# Fitting a nanobody to a Rhizobium DUF3102 protein

This site on a DUF3102 domain-containing protein from Rhizobium poses a problem of mixed chemistry. Its helices and loops set nonpolar side chains beside charges and amides, so a binder has to cover greasy surface without stranding polar groups away from water.

Target sequence: MRQIHVEGVGIMRELTDWEMMRLNKLRGPNKAIAPMAFGLGMTYRQYRKLTPEQQRACWEASNDLTRPEGDMKLKRAR

Starting nanobody: QVQLVESGGGLVQAGDSLRLSCAASGRTSGIKYSGWFRQALGKEREFVAVINLSSGSTYYTDSVKGRFTISRDNAKNTVYLQMNSLKPEDTAVYYCARGFIIDRDWISYPSFYRYWGQGTQVTVSS

The two are predicted to dock like this:
Amino acid sequence: MRQIHVEGVGIMRELTDWEMMRLNKLRGPNKAIAPMAFGLGMTYRQYRKLTPEQQRACWEASNDLTRPEGDMKLKRAR
Amino acid sequence: QVQLVESGGGLVQAGDSLRLSCAASGRTSGIKYSGWFRQALGKEREFVAVINLSSGSTYYTDSVKGRFTISRDNAKNTVYLQMNSLKPEDTAVYYCARGFIIDRDWISYPSFYRYWGQGTQVTVSS
């Protein structure tokens, strides 16, 4: 199971099939942050206390966890 | 549990057409959406097109409307992207993606798609 360390926040993990199904059934404003909150193991309230910079880094990490393994390695070259 | 394999990429000239294929294998129960994203060098992944595998409804990003057509062959578990009137700006690695039921407002976000292919390169020269 793939994961990414998000500096200052914690470990974000790849979502399971079950979590992805739950994510897609959500309604309301929490849906926008649910991929990151699920991946971090946070409640929505915990996630919302992160700084905007931290939330953006988490959003990037959530998107990166959808990449094929080879592309993740290439993208992380900075 | 689901594997996606893209094919059909290549080097073409502006104005040419290409047809991309995305063949799915493995257990696909509960997968309702199949689509295409693309990533140009130095840019983020960009939504291109998606089809609802059950209803056949399609959605496209504005820059490809009228030029690209997404279609499906459910018997072959395959989705196609017909790309006509190609432009250099269409140069990218094209990824197919599949997800469960996705709210229309979120179809352009990679985090809502569970399964991804490895990508196929499309290069359009002027």
């Amino acid at each position: 199971m793939r994961q990414i360390h998000v500096e200052g926040v914690g470990i974000m993990r790849e979502l399971t099939d079950w979590e992805m199904m739950r994510l897609n059934k959500l309604r309301g404003p929490n849906k926008a942050i649910a991929p990151m909150a699920f991946g971090l193991g946070m409640t929505y309230r915990q996630y919302r206390k992160l700084t905007p910079e931290q939330q953006r880094a988490c959003w990037e990490a959530s998107n990166d966890l959808t990449r094929p393994e080879g592309d993740m390695k290439l993208k992380r070259a900075r | 549990q689901v594997q996606l394999v893209e094919s059909g990429g290549g080097l073409v000239q502006a104005g040419d057409s290409l047809r991309l294929s995305c063949a799915a294998s493995g257990r696909t129960s509960g997968i309702k959406y199949s689509g295409w994203f693309r990533q140009a060098l130095g840019k983020e992944r960009e939504f291109v097109a998606v089809i609802n595998l059950s209803s056949g409804s399609t959605y496209y990003t504005d820059s490809v409307k009228g030029r690209f057509t997404i279609s499906r062959d459910n018997a072959k578990n395959t989705v196609y992207l017909q790309m006509n009137s190609l432009k250099p700006e269409d140069t990218a690695v094209y990824y197919c993606a599949r997800g469960f039921i996705i709210d229309r407002d979120w179809i352009s976000y990679p985090s809502f798609y569970r399964y991804w292919g490895q990508g196929t390169q499309v290069t359009v020269s002027s």

All structures here are predicted, and every change in binding is computed from them rather than measured. Residues are numbered sequentially along each chain, not by an antibody scheme. Each design mutates the parent sequence, meaning the best binder so far.

At the start, the binder's CDR3 loop lies across a target surface that includes Asp17, Met20, Lys31, Pro35 and Asn63. Binder framework residues Gln39, Arg45, Tyr95 and Trp116 meet the target between Asn63 and Asp71.

## CDR3 across the target helices

Design 1 combines W106Y and R114K. Binder Trp106 rests against target Lys31 and Ala32, while binder Arg114 forms a salt bridge with target Asp17 and touches Met20. Together, the mutations increase the binder's predicted affinity, and this becomes the parent sequence. Tyr106 keeps the same partners. Lys114 retains the salt bridge, lies along target Asp17 and Met20, and adds a hydrogen bond to the backbone of target Leu15. That bond may help, but neither mutation can be credited alone.

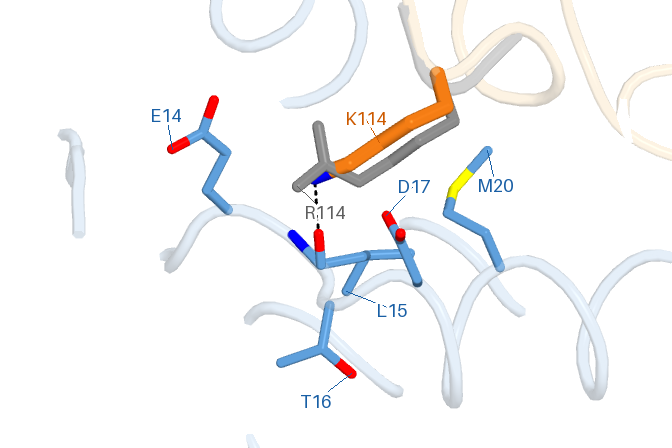
R114K beside target Leu15, Asp17 and Met20, with the old side chain in gray, the new one in orange and target residues in blue. Each close-up shows one of several predicted models, with close polar atoms joined by dashes; only those that persist from model to model count as bonds in the text.

Design 2 makes F112W, enlarging a ring that sits against target Leu23, Lys31 and Pro35. Relative to the parent sequence, predicted binding deteriorates sharply. The variant cannot be placed reliably, so a poor fit for the larger indole is only an inference. Phe112 stays.

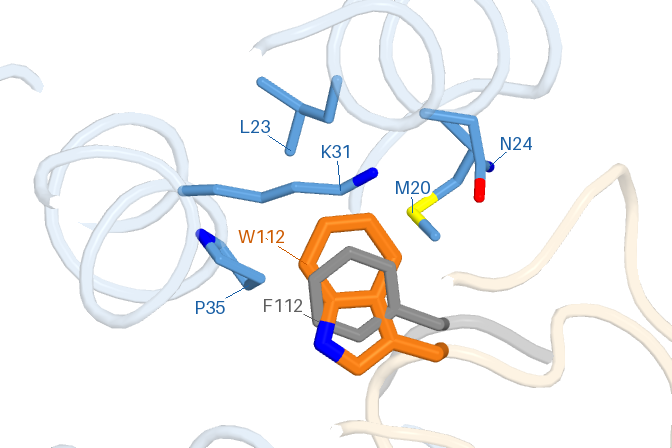
F112W among target Leu23, Lys31 and Pro35.

Design 3 introduces Y106L at the contact with target Lys31 and Ala32. With leucine in place, the binder is predicted to underperform the parent sequence, and Tyr106 is kept. No dependable structure emerges, though a branched side chain may cover this patch less well than a flat ring.

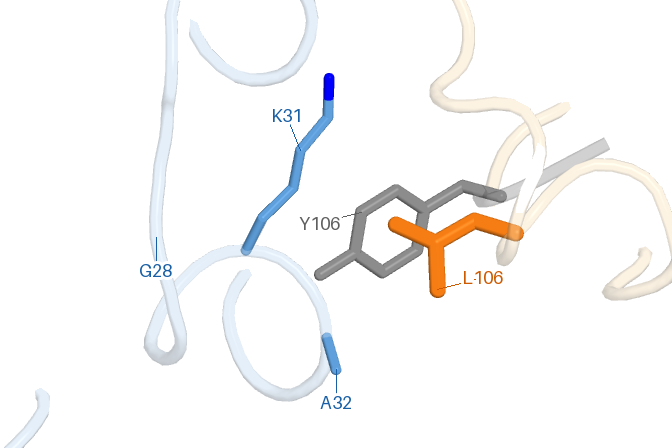
Y106L near target Gly28, Lys31 and Ala32.

Design 4 carries S111A. Binder Ser111 touches target Pro35 and hydrogen-bonds to target Ser62 and Asn63. The computed consequence is weakened binding, so the mutation is dropped. Alanine keeps the Pro35 contact and bonds to Asn63 through its backbone, but it seems to offer too little packing to repay the lost hydroxyl.

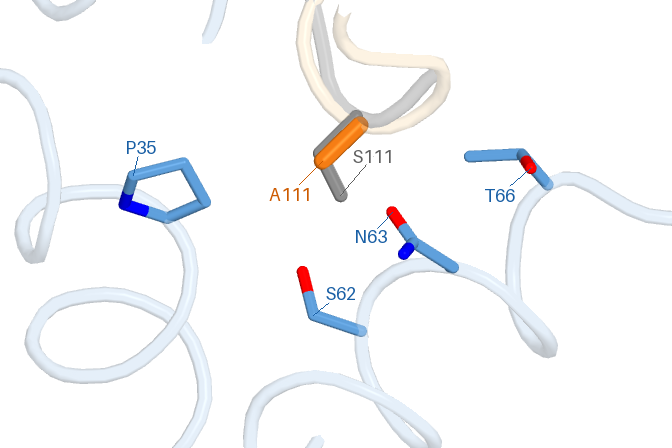
S111A beside target Pro35, Ser62 and Asn63.

## The Asp17 and Lys31 patches

Design 5 makes F100Y in a CDR3 ring lying over target Asp17, Met20 and Met21. The predicted outcome for engagement of the target is an improvement, and Tyr100 enters the parent sequence. The ring keeps its contacts and adds a hydrogen bond to Asp17. Tyrosine plausibly suits both halves of this patch, offering a nonpolar face to the methionines and a donor to the aspartate.

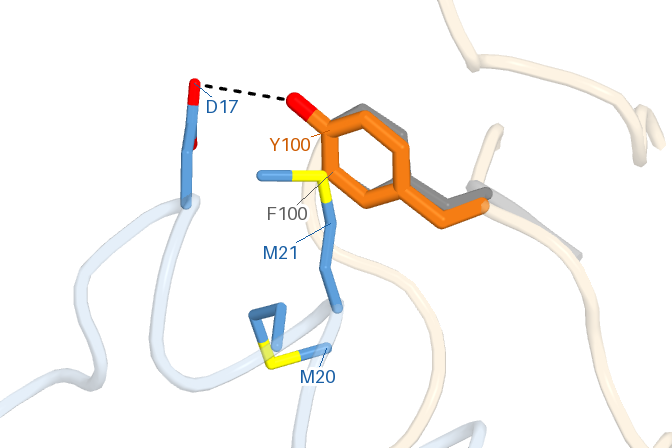
F100Y against target Asp17, Met20 and Met21.

Design 6 pairs Y100R with F112T, replacing the ring on target Asp17, Met20 and Met21 and the ring on target Leu23, Lys31 and Pro35. The pair greatly decreases the binder's modelled affinity and is discarded. No trustworthy placement results. Lost aromatic packing is a likely cause, but this design cannot divide the blame.

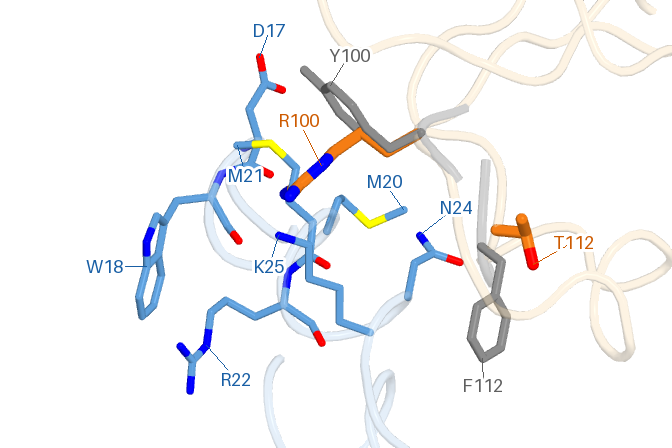
The Y100R, F112T variant laid onto the earlier design's pose, near target Asp17, Met20, Met21 and Asn24.

Design 7 tries Y100L, removing the phenol that bonds to target Asp17 and covers the neighboring methionines. Against the parent sequence, computed binding deteriorates steeply, and Tyr100 stays. The bound arrangement is uncertain, but the result suggests that nonpolar character alone is insufficient here.

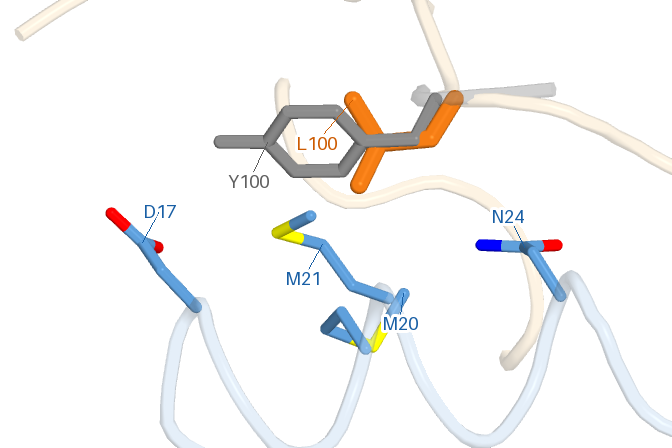
Y100L near target Asp17, Met20 and Met21.

Design 8 introduces Y106V where the tyrosine spans target Lys31 and Ala32. With valine there, the binder is predicted to fall far short of the parent sequence, which is retained. Val106 reaches only Lys31, and binder Tyr100 loses its hold on target Asp17. Binder Asp103 gains contact with target Lys31, and binder Ser111 bonds to the backbone of target Asn63, apparently without compensating. The shorter side chain may alter how the whole loop sits.

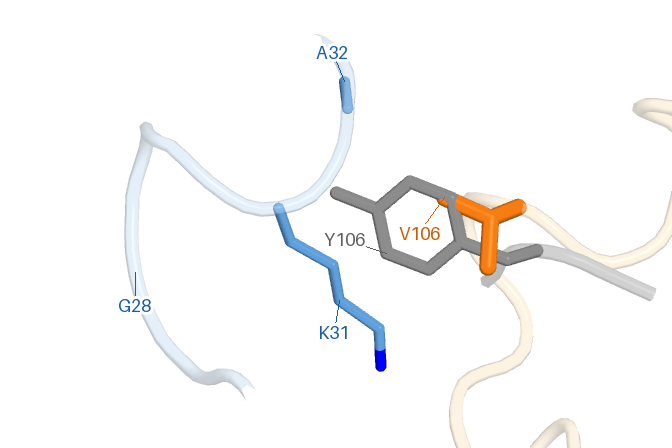
Y106V beside target Gly28, Lys31 and Ala32.

Design 9 makes Y100M at the contact with target Asp17, Met20 and Met21. The expected consequence is greatly weakened binding, and the mutation is set aside. Met100 only grazes target Met21, and binder Tyr115 loses its hydrogen bond to target Asp17. A flexible chain seems a poor substitute for a broad, rigid ring.

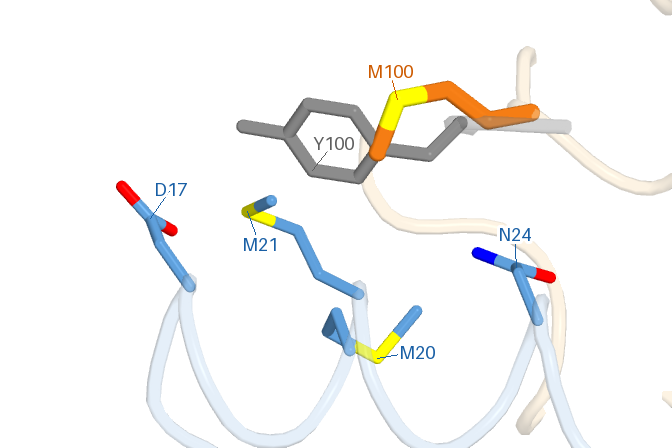
Y100M with target Asp17, Met20, Met21 and Asn24.

## CDR3 around target Met20 and Pro35

Design 10 carries Y113R, at a CDR3 residue that only brushes target Met20 and Thr66. The modelled outcome for engagement is a large loss, so Tyr113 remains. There is no reliable structure, and the tyrosine's sparse contacts do not explain the result. It might support the shape of the loop.

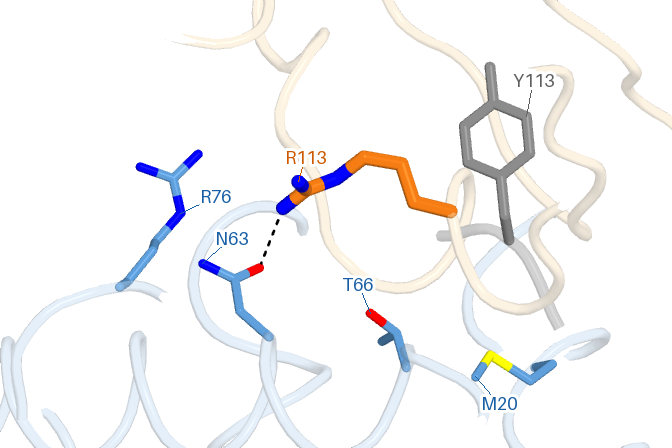
Y113R near target Met20, Asn63, Thr66 and Arg76.

Design 11 combines Y106H and F112V. Both original rings touch target Lys31, with Tyr106 also on target Ala32 and Phe112 on target Leu23 and Pro35. These mutations sharply decrease the binder's predicted affinity, and neither is kept. The complex is not confidently placed. Both replacements are smaller and may leave surface uncovered, but their effects cannot be separated.

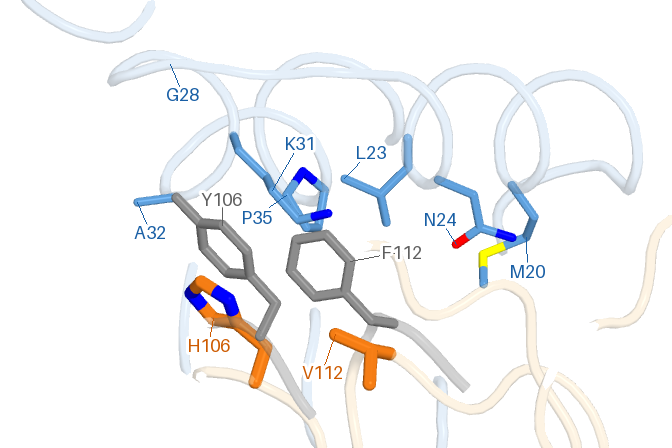
F112V and Y106H around target Leu23, Lys31, Ala32 and Pro35.

Design 12 makes S111P, replacing the serine that touches target Pro35 and bonds to target Ser62 and Asn63. Relative to the parent sequence, computed binding improves, and Pro111 is carried forward. Proline gives up those hydrogen bonds but nestles against target Pro35, Trp59, Ser62 and Asn63. Its wider packing, perhaps helped by a stiffer backbone, may repay the missing hydroxyl in a way alanine does not.

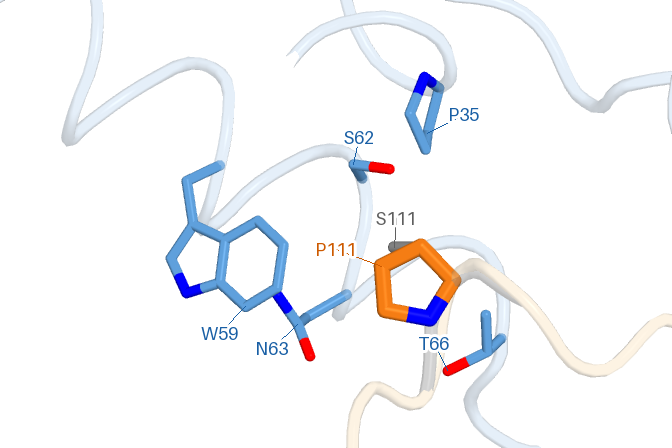
S111P among target Pro35, Trp59, Ser62 and Asn63.

Design 13 repeats F112W, now beside Pro111, with the phenylalanine still on target Leu23, Lys31 and Pro35. With tryptophan in place, the binder is predicted to trail the parent sequence by a wide margin, and Phe112 is retained. Trp112 keeps those partners and reaches target Asn24, while binder framework Gln118 loses contact with target Pro68. The added bulk may shift the binder at a cost elsewhere.

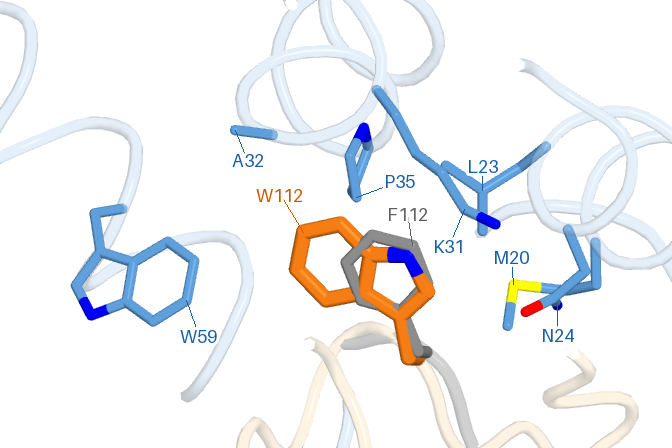
F112W among target Leu23, Asn24, Lys31 and Pro35.

## Around target Asp17

Design 14 introduces Y100N. In the current parent sequence, Tyr100 rests on target Asp17, Met20 and Met21. The predicted consequence is much weaker binding, and the tyrosine stays. No clear bound structure is obtained. Asparagine can donate a hydrogen bond, but it probably lacks the surface to cover the methionines.

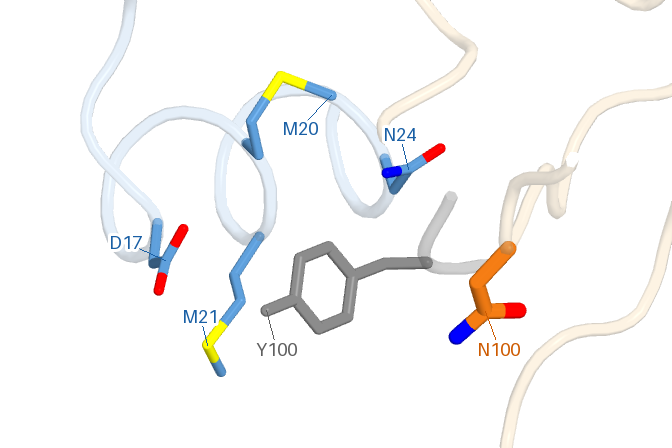
Y100N near target Asp17, Met20 and Met21.

Design 15 makes Y115A, removing a CDR3 side chain that hydrogen-bonds to target Asp17. The computed outcome for engagement is a loss, so Tyr115 is kept. Ala115 has no lasting contact with the target. Binder Tyr100 also loses its packing against Asp17, as does binder Lys114 against target Asp17 and Met20, which suggests that Tyr115 helps position its neighbors.

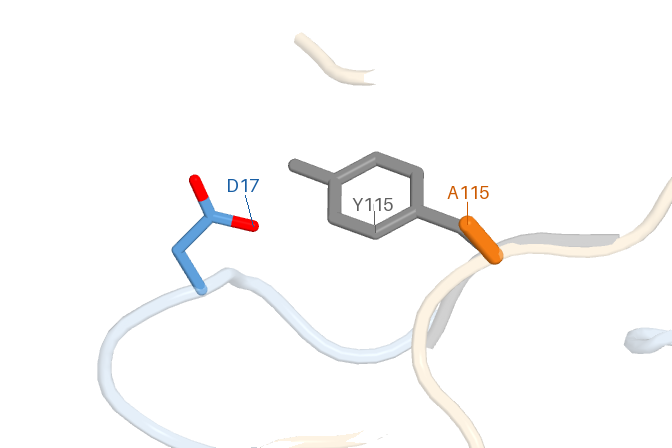
Y115A beside target Asp17.

## CDR1 and the CDR3 contact face

Design 16 carries Y33T, at a CDR1 position with no persistent target contact. The mutation increases the binder's predicted affinity and joins the parent sequence. Thr33 makes no stable contact either. However, the backbones of binder Tyr100 and Ile102 now hydrogen-bond to target Asn24, and binder Arg45 bonds to the backbone of target Thr66. The effect looks indirect, perhaps because a smaller residue gives CDR3 room to settle.

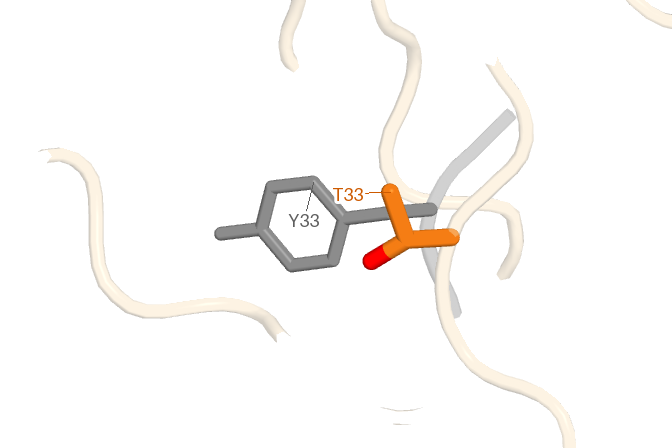
Y33T, with no target residue close enough to be drawn.

Design 17 pairs Y106G with K114S. Binder Tyr106 covers target Lys31 and Ala32, while binder Lys114 bonds to the backbone of target Leu15 and lies along target Thr16, Asp17 and Met20. Compared with the parent sequence, modelled binding deteriorates severely, and both mutations are dropped. The variant has no dependable placement. Each truncation removes contact surface, and glycine may also loosen the loop, but their shares are unknown.

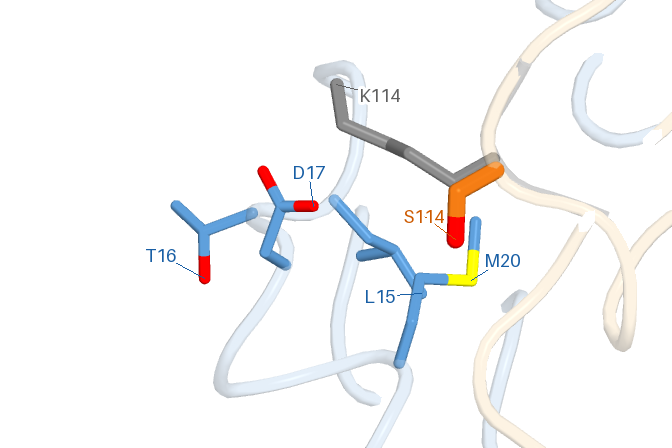
K114S, with the variant laid onto the earlier design's pose, beside target Leu15, Thr16, Asp17 and Met20.

Design 18 tries Y106R over target Lys31 and Ala32. With arginine in place, the binder is expected to underperform the parent sequence badly, so Tyr106 remains. Arg106 touches the same residues, while binder Lys114 loses contact with target Thr16. That small change hardly explains so large a loss, and a positive charge next to target Lys31 may contribute.

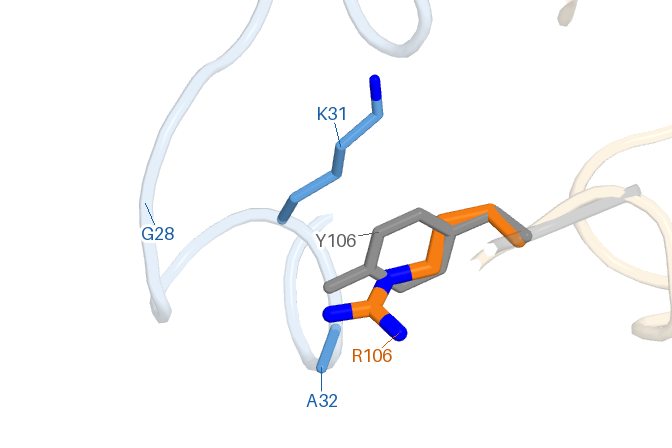
Y106R beside target Gly28, Lys31 and Ala32.

Design 19 makes Y100R alone. Binder Tyr100 covers target Asp17, Met20 and Met21, bonding to Asp17 and, through its backbone, to target Asn24. The predicted outcome for engagement is a heavy loss, and the parent sequence stands. Arg100 lies against Met21 and Asn24 without forming a salt bridge to Asp17. Binder Arg45 loses its bond to the backbone of target Thr66, binder Tyr95 its bond to target Asp71, and binder Asp103 its packing on target Lys31. Replacing the ring seems to disturb the wider interface.

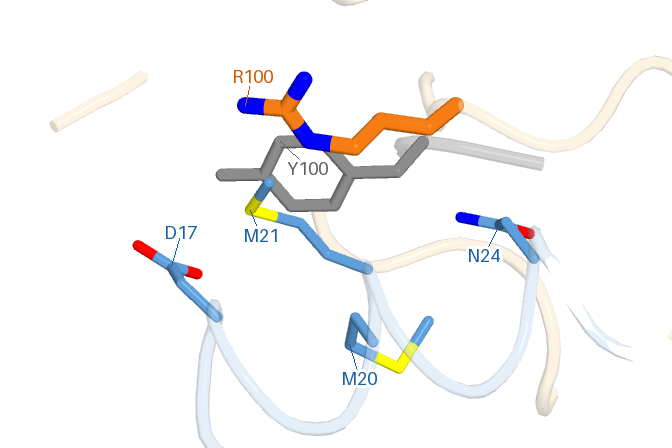
Y100R with target Asp17, Met20, Met21 and Asn24.

## The whole interface

The best binder overall is design 16, carrying Y33T, F100Y, W106Y, S111P and R114K. It is predicted to bind far better than the starting nanobody, and its interface is modelled with confidence.

Final sequence: QVQLVESGGGLVQAGDSLRLSCAASGRTSGIKTSGWFRQALGKEREFVAVINLSSGSTYYTDSVKGRFTISRDNAKNTVYLQMNSLKPEDTAVYYCARGYIIDRDYISYPPFYKYWGQGTQVTVSS

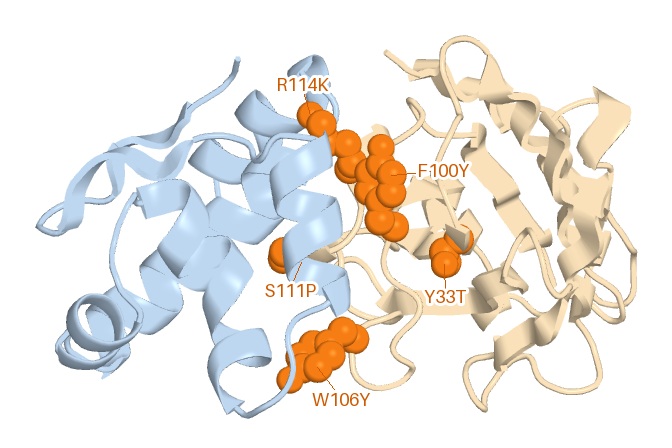
The final complex, with the target in pale blue, the binder in pale orange and side chains that differ from the start as orange spheres.

The predictions favor a CDR3 built around well-fitted aromatic rings. Binder position 100 does best with tyrosine, which covers target Met20 and Met21 and can bond to Asp17. Position 106 favors tyrosine on target Lys31 and Ala32, and position 112 favors phenylalanine against target Leu23, Lys31 and Pro35. Next to it, proline at 111 extends the packing to target Trp59.

Polar contacts surround these rings. Binder Tyr115 bonds to target Asp17 and binder Lys114 to the backbone of target Leu15, although the lysine's own benefit is never isolated. Threonine at binder position 33 appears to help the CDR3 backbone reach target Asn24. The unmutated binder framework, including Gln39, Arg45, Tyr95 and Trp116, holds the target stretch from Asn63 to Asp71.

The predictions disfavor leucine, methionine, asparagine or arginine at binder position 100, and leucine, valine or arginine at 106. They also argue against tryptophan at 112, alanine at 111 or 115, and arginine at 113. At the main contacts, they reward a ring of the appropriate size over extra bulk, general greasiness or a seemingly complementary charge.